Client: The target is a MerR family transcriptional regulator from Actinomycetes.

Its sequence is: MRIGELAQRAGTSTRSLRYYEAQGLLPARRAANGHREYDESDLRLVQEIRSLLEIGFALEETRPFVECLRAGHASGDVCPASIEVYRRKLAELNAGIARLSEIRDRLAAQLETVSDLEGKRPCSR

The starting minibinder is: SEFERRMESAGLAIAAAGDDEERVRPLFFAALRIVAEYFERGEPAYTLLRYLNILEPLQPKDDEEAARRLEALRERIERQ

Co-folded model of the target and the binder:
Amino acid sequence: MRIGELAQRAGTSTRSLRYYEAQGLLPARRAANGHREYDESDLRLVQEIRSLLEIGFALEETRPFVECLRAGHASGDVCPASIEVYRRKLAELNAGIARLSEIRDRLAAQLETVSDLEGKRPCSR
Amino acid sequence: SEFERRMESAGLAIAAAGDDEERVRPLFFAALRIVAEYFERGEPAYTLLRYLNILEPLQPKDDEEAARRLEALRERIERQ
Repeated sequence: MRIGELAQRAGTSTRSLRYYEAQGLLPARRAANGHREYDESDLRLVQEIRSLLEIGFALEETRPFVECLRAGHASGDVCPASIEVYRRKLAELNAGIARLSEIRDRLAAQLETVSDLEGKRPCSR
Repeated sequence: SEFERRMESAGLAIAAAGDDEERVRPLFFAALRIVAEYFERGEPAYTLLRYLNILEPLQPKDDEEAARRLEALRERIERQ
């Protein structure tokens, strides 16, 4: 299929596909006539990249999953490198949750203190 | 690196603009400005040129000024 059909079937733009190609995530293939040619395996690569980006992975973090699929695995997440990306992402998320929880707790305590003081002050200043 | 994170963000924004050339153009020039900024900061020429190569296929369609700016920046970096 041509780049336009791949973009349509993947639900993305040709500019996105050229970006993935320039990043080395989508292989550059040429037919005998010199046109860009893509197959169903390329569609799977693009769908994998898009699904990972949608859940918050950085573009470079998609690479082990893409390489796993290109190696012939049925899923991009079964390879050791992909599992390591999952572990790193999970650790990043857990650290972020802990920091957000700390901020939330500090704000809640501050709000409770101010609300108690405001209820004891009969006029504003 | 911070340069690489900014360039990934810039590239994704251009890609997300899709075929909307009015959105692509200012995003592309903003990406070129990031490359120029880090050139002045001493980012290695190899890294800068790598990202110019990534940006080249993303440039706004039929925009001779965009093409000229990219090539001029490439030439500046290559002289270093």

Consultant: Every structure and binding outcome here is computed, and none is measured.

Client: The first trial combines E21Q, V24D and P60R in the binder. E21 forms a salt bridge with target R15, V24 rests against that arginine, and P60 grazes it. What would you expect?

Consultant: Expect far weaker binding, likely. No reliable complex is predicted, so there are no new contacts to read. Losing the bridge and a nonpolar neighbour may leave R15 poorly held, but the replacements cannot be judged separately. The start remains the reference, the best design so far, on which each trial builds.

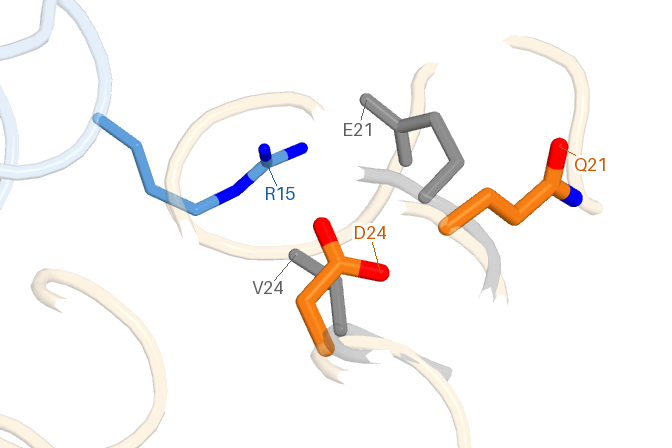
Binder V24D and E21Q are overlaid on the reference pose near target R15, with old side chains gray, new ones orange and target residues blue. Each close-up shows one of several predicted models, with close polar atoms joined by dashes; a bond that most other predictions lack is treated as absent in the text.

Client: Binder I54, in helix 3, lies against target Y19, A22 and Q23. Does I54K hurt or help?

Consultant: It hurts predicted binding badly, leaving no credible pose. Lysine probably brings a charge into a patch that suits a nonpolar side chain.

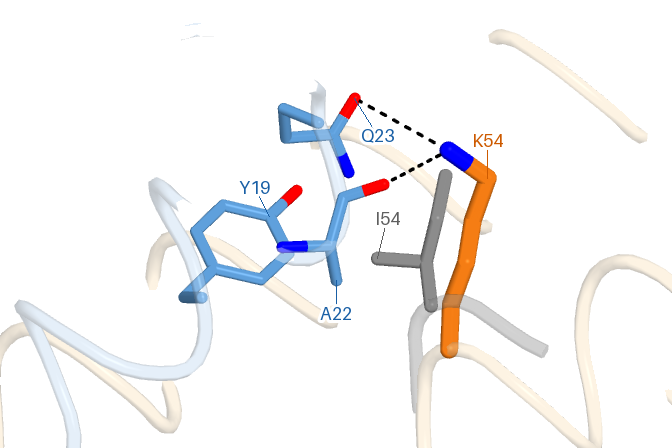
Binder I54K is shown with target Y19, A22 and Q23.

Client: Binder P57 leans on target R18 and shares a backbone hydrogen bond with it. Rate P57E.

Consultant: Neutral, most likely, for predicted binding. E57 keeps the hydrogen bond and trades the packing for a salt bridge to target R36. Binder L12 gains target L59, while binder I54 loses target Q23. These changes may cancel, and the reference stays.

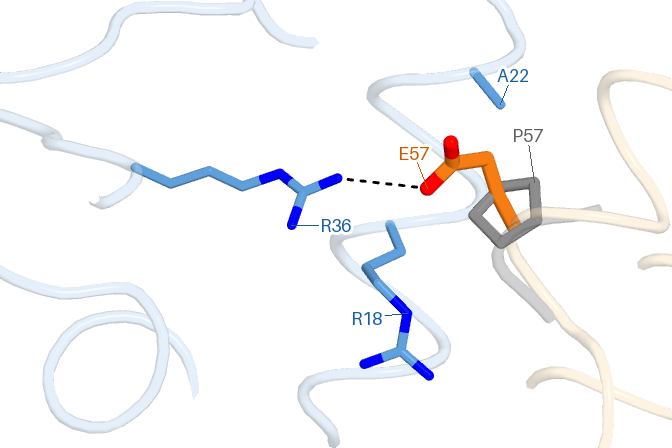
Binder P57E is shown with target R18, A22 and R36.

Client: Label the E8Q, V24L and R50Q variant as gain, loss or neutral. Binder E8 touches target A58 and L59 and hydrogen bonds to the L59 backbone. Binder V24 meets target R15, and binder R50 brushes target Q23.

Consultant: A large predicted loss, with no dependable complex. Glutamine may accept the hydrogen bond less well, or leucine may crowd R15, but this trial isolates neither.

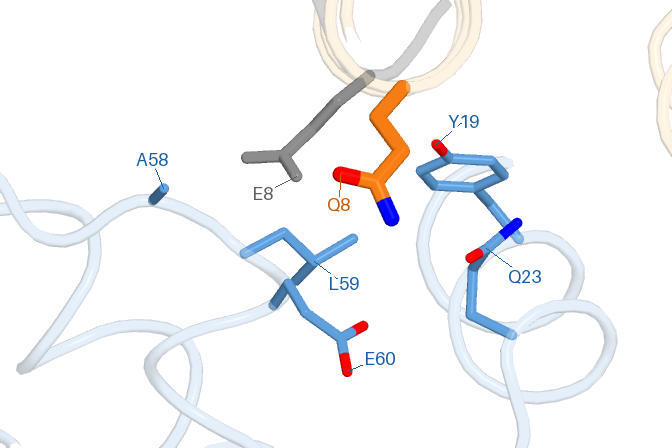
Binder E8Q is shown with target Y19, Q23, A58, L59 and E60.

Client: Binder L58 sits against target R18 and Y19, with a backbone hydrogen bond to R15. Is L58Y something I'd regret ordering?

Consultant: Probably; predicted binding gets far worse, and the binder finds no convincing placement. The larger, rigid ring may not fit the space that leucine fills.

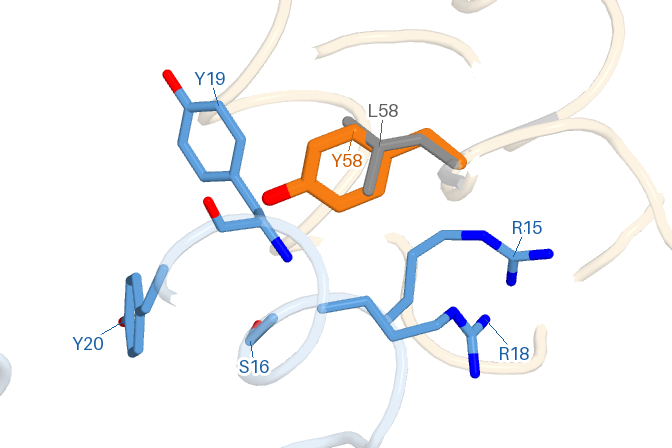
Binder L58Y is overlaid on the reference pose near target R15, S16, R18, Y19 and Y20.

Client: What would you expect from E8G, A15P and L58I together? Binder E8 contacts target A58 and L59, and binder L58 contacts target R15, R18 and Y19. Binder A15 nestles against target S16 and Y19, with backbone hydrogen bonds to S13 and S16.

Consultant: Expect much weaker binding, with no trustworthy pose. Glycine and proline both tend to destabilize helices, so helix 1 may suffer, although no single replacement can be blamed.

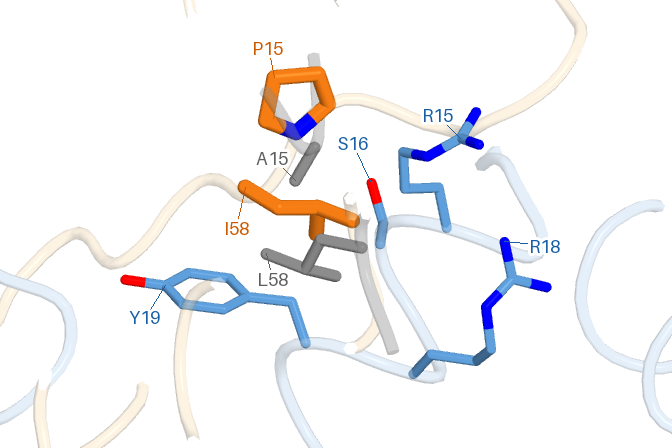
Binder A15P and L58I are overlaid on the reference pose near target R15, S16, R18 and Y19.

Client: Say whether A15E alone hurts or helps, at that same contact with target S13, S16 and Y19.

Consultant: It hurts severely in the prediction, which gives no clear binding mode. Alanine probably lets the helix approach closely enough for backbone hydrogen bonding, leaving little room for a long, charged side chain.

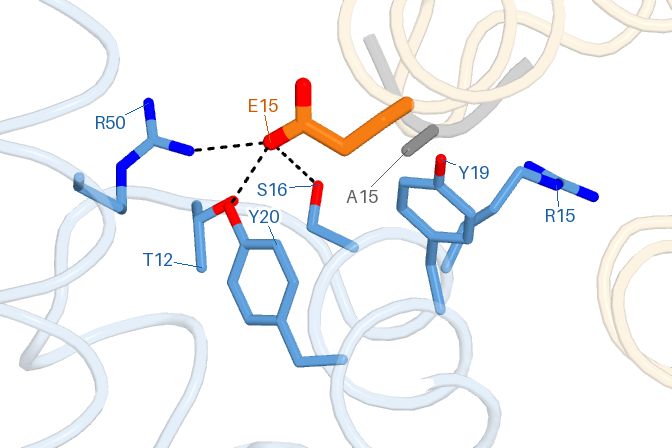
Binder A15E is shown with target T12, R15, S16, Y19, Y20 and R50.

Client: Binder K61, in the loop after helix 3, only skims target R15. How do you rate K61E?

Consultant: Beneficial, most likely: predicted binding improves, and this becomes the reference. E61 makes only glancing contact with target R15 and R18, so no specific bond explains the gain. Swapping a positive charge for a negative one near these arginines plausibly eases repulsion.

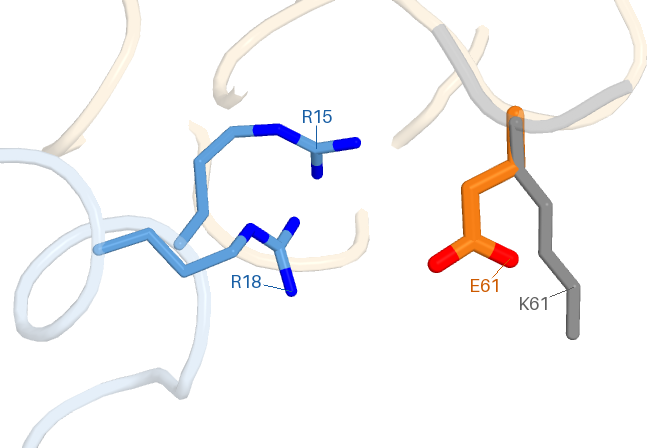
Binder K61E is shown with target R15 and R18.

Client: In this reference, binder E8 touches target L59, hydrogen bonds to its backbone, and has a backbone hydrogen bond with target Y19. Is E8K a gain, a loss or neutral?

Consultant: A predicted loss. K8 retains only the Y19 bond. A lysine side chain cannot accept a hydrogen bond from a backbone amide, which may explain why it lets go of L59.

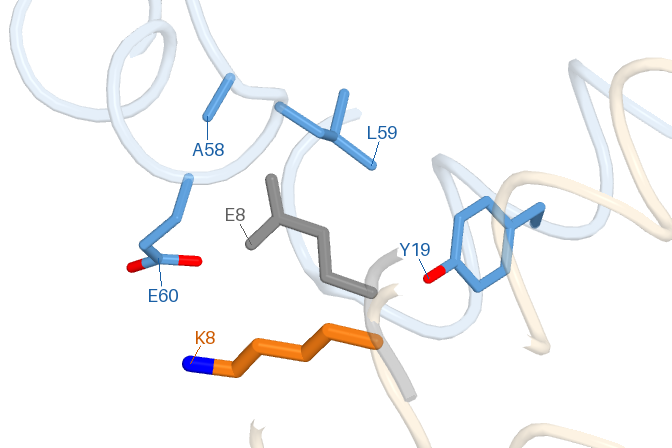
Binder E8K is shown with target Y19, A58, L59 and E60.

Client: Would I regret ordering E8V, which replaces the same partner of target Y19 and L59?

Consultant: Probably; modelled binding gets worse. V8 also keeps the Y19 bond and loses L59. Since an uncharged residue falls short too, the likely common cause is the missing carboxylate.

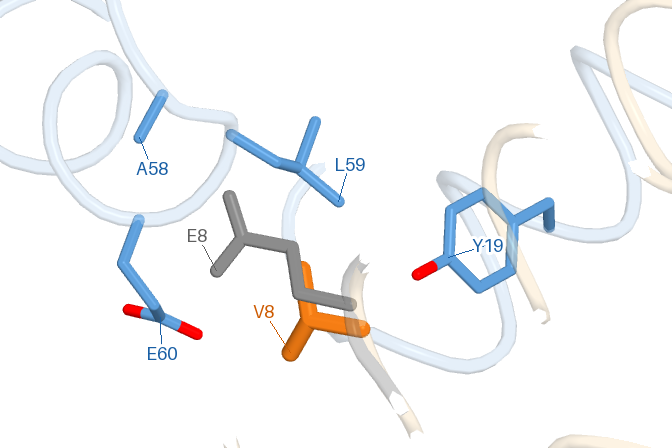
Binder E8V is shown with target Y19, A58, L59 and E60.

Client: Binder G11, in helix 1, hardly reaches target Y19. What would you expect from G11E?

Consultant: Expect weaker binding, likely. E11 lies against target Y19 and hydrogen bonds to it and Q23, while binder E61 gains a salt bridge to target R18. However, binder E8 loses its hold on target Y19 and L59. The added side chain seems to displace contacts worth more than those it brings.

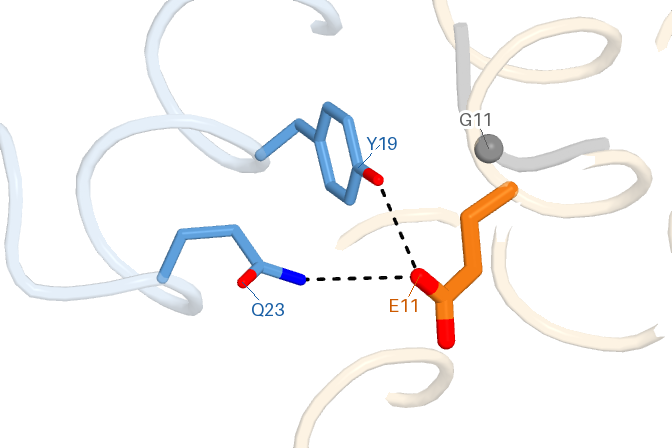
Binder G11E is shown with target Y19 and Q23.

Client: Binder V24, in helix 2, rests against target R15. Does V24D by itself hurt or help?

Consultant: It hurts greatly, with no reliable complex predicted. An acid beside arginine sounds attractive, but valine probably supports the nonpolar stem of that side chain. This replacement could suffice to explain the first trial.

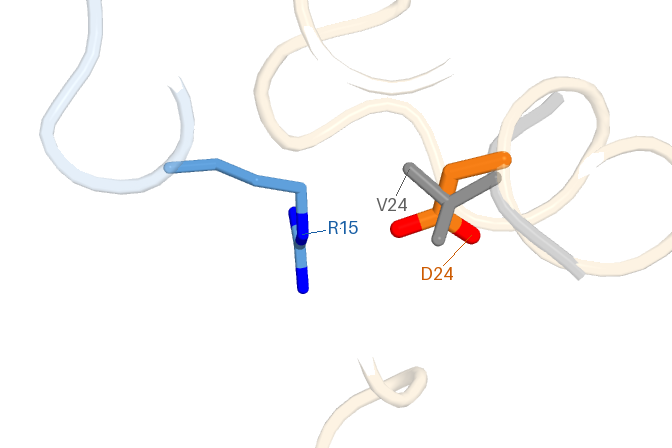
Binder V24D is overlaid on the reference pose near target R15.

Client: Rate I54N, given that binder I54 now contacts target Y19 and A22.

Consultant: Very harmful, most likely, as the prediction offers no credible pose. Neutral asparagine fares like lysine, suggesting that losing the hydrophobic contact matters even without an added charge.

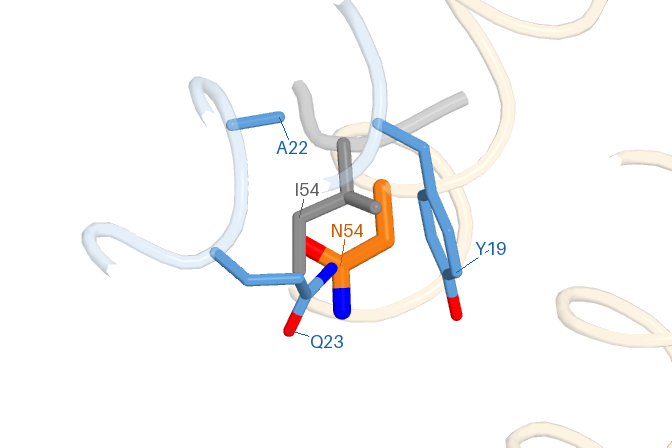
Binder I54N is shown with target Y19, A22 and Q23.

Client: Binder L12, in helix 1, touches target Y19 and L59. Label L12M as gain, loss or neutral.

Consultant: A predicted gain, so it joins K61E in the reference. M12 keeps both partners and adds target L53, probably because its longer, flexible chain reaches further into the hydrophobic patch. Binder E61 also forms a salt bridge with target R18, while binder E8 loses its packing against target L59.

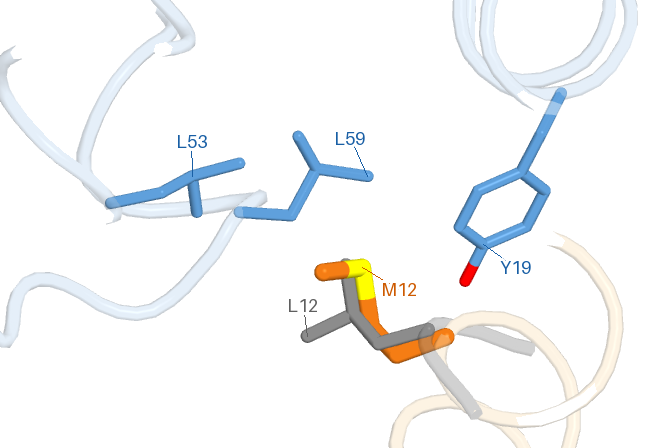
Binder L12M is shown with target Y19, L53 and L59.

Client: Would I regret ordering Y51Q, P57A and L58I together? Binder Y51 has no lasting target contact, P57 meets target R18, and L58 meets target R15, R18 and Y19.

Consultant: No, predicted binding improves, and all three enter the reference. Q51 still has no regular partner, and A57 keeps only the backbone bond to R18. I58 retains leucine's contacts and adds packing against R15. Binder E8 settles against target L59 again, and binder R50 hydrogen bonds to target Q23, though near the positive target R63.

Isoleucine's branching may fit better, but the credit belongs to the set. Its presence here does suggest that E8G or A15P drives the loss in the earlier combination.

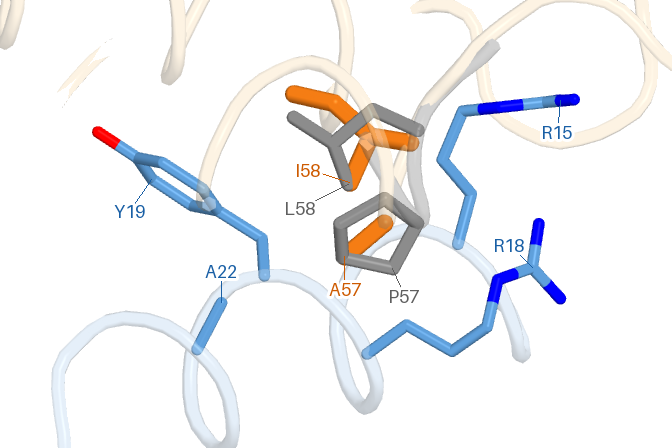
Binder L58I and P57A are shown with target R15, R18, Y19 and A22.

Client: With binder R50 bonded to target Q23 and close to target R63, what would you expect from R50H?

Consultant: Expect roughly unchanged binding, so the reference stays. H50 makes no persistent contact, and binder E8 loses its backbone bond with target Y19. Relief from charge repulsion may offset the lost hydrogen bonds.

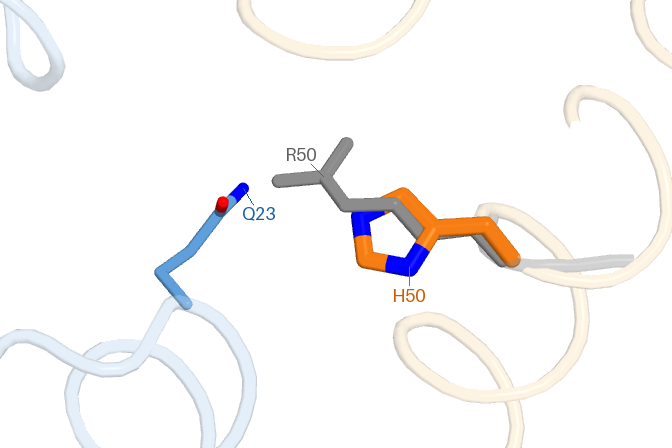
Binder R50H is shown with target Q23.

Client: Binder E61 has a salt bridge to target R18. Say whether E61A hurts or helps.

Consultant: Neither, by prediction, and the reference keeps E61. A61 merely brushes target R15, so the bridge appears dispensable. The benefit of K61E may come mainly from removing lysine.

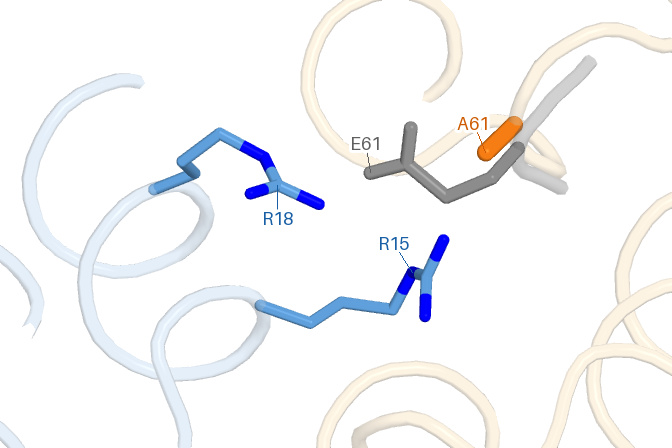
Binder E61A is shown with target R15 and R18.

Client: Rate G11S, V24A and I54P together. Binder G11 grazes target Y19, V24 supports target R15, and I54 lies against target Y19 and A22.

Consultant: Very harmful, most likely, with no convincing complex predicted. Proline may distort helix 3, alanine offers R15 less surface, and serine may crowd Y19. Their shares are unknown, and the reference stays.

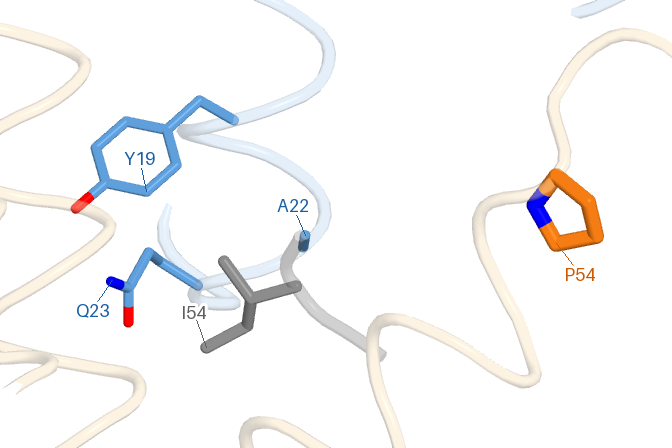
Binder I54P is overlaid on the reference pose near target Y19, A22 and Q23.

Client: Which design is best overall?

Consultant: The one carrying L12M, Y51Q, P57A, L58I and K61E. It is predicted to bind far better than the start, and its interface is modelled with confidence.

Its sequence is: SEFERRMESAGMAIAAAGDDEERVRPLFFAALRIVAEYFERGEPAYTLLRQLNILEAIQPEDDEEAARRLEALRERIERQ

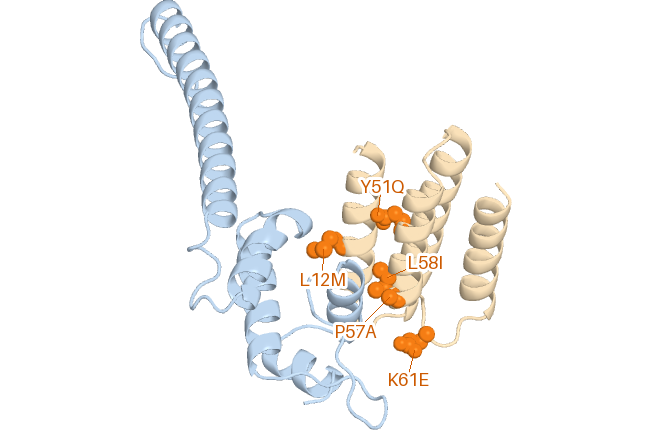
The final complex has the target in pale blue and the binder in pale orange, with side chains that differ from the start as orange spheres.

Client: What does this target want from a binder?

Consultant: The predictions favor a close, nonpolar fit around target Y19. On the binder, that means a small alanine at 15, methionine at 12 reaching target L53 and L59, isoleucine at 54, and isoleucine or leucine at 58. Binder E8 secures one edge by hydrogen bonding to the backbone of target L59 and E60.

Target R15 is held by the binder's nonpolar V24, by backbone hydrogen bonds from binder G18, I58 and Q59, and by a salt bridge from binder E21, which no trial tests alone. Near target R15 and R18, binder position 61 favors glutamate or alanine over lysine. Binder positions 50 and 57 appear more tolerant.

The predictions argue against aspartate at binder position 24, polar residues at 54, glutamate at 11 or 15, tyrosine at 58, and giving up E8. Proline at 15 or 54 is suspect, though seen only in combinations. Overall, they favor preserving the snug hydrophobic fit over adding salt bridges or hydrogen bonds.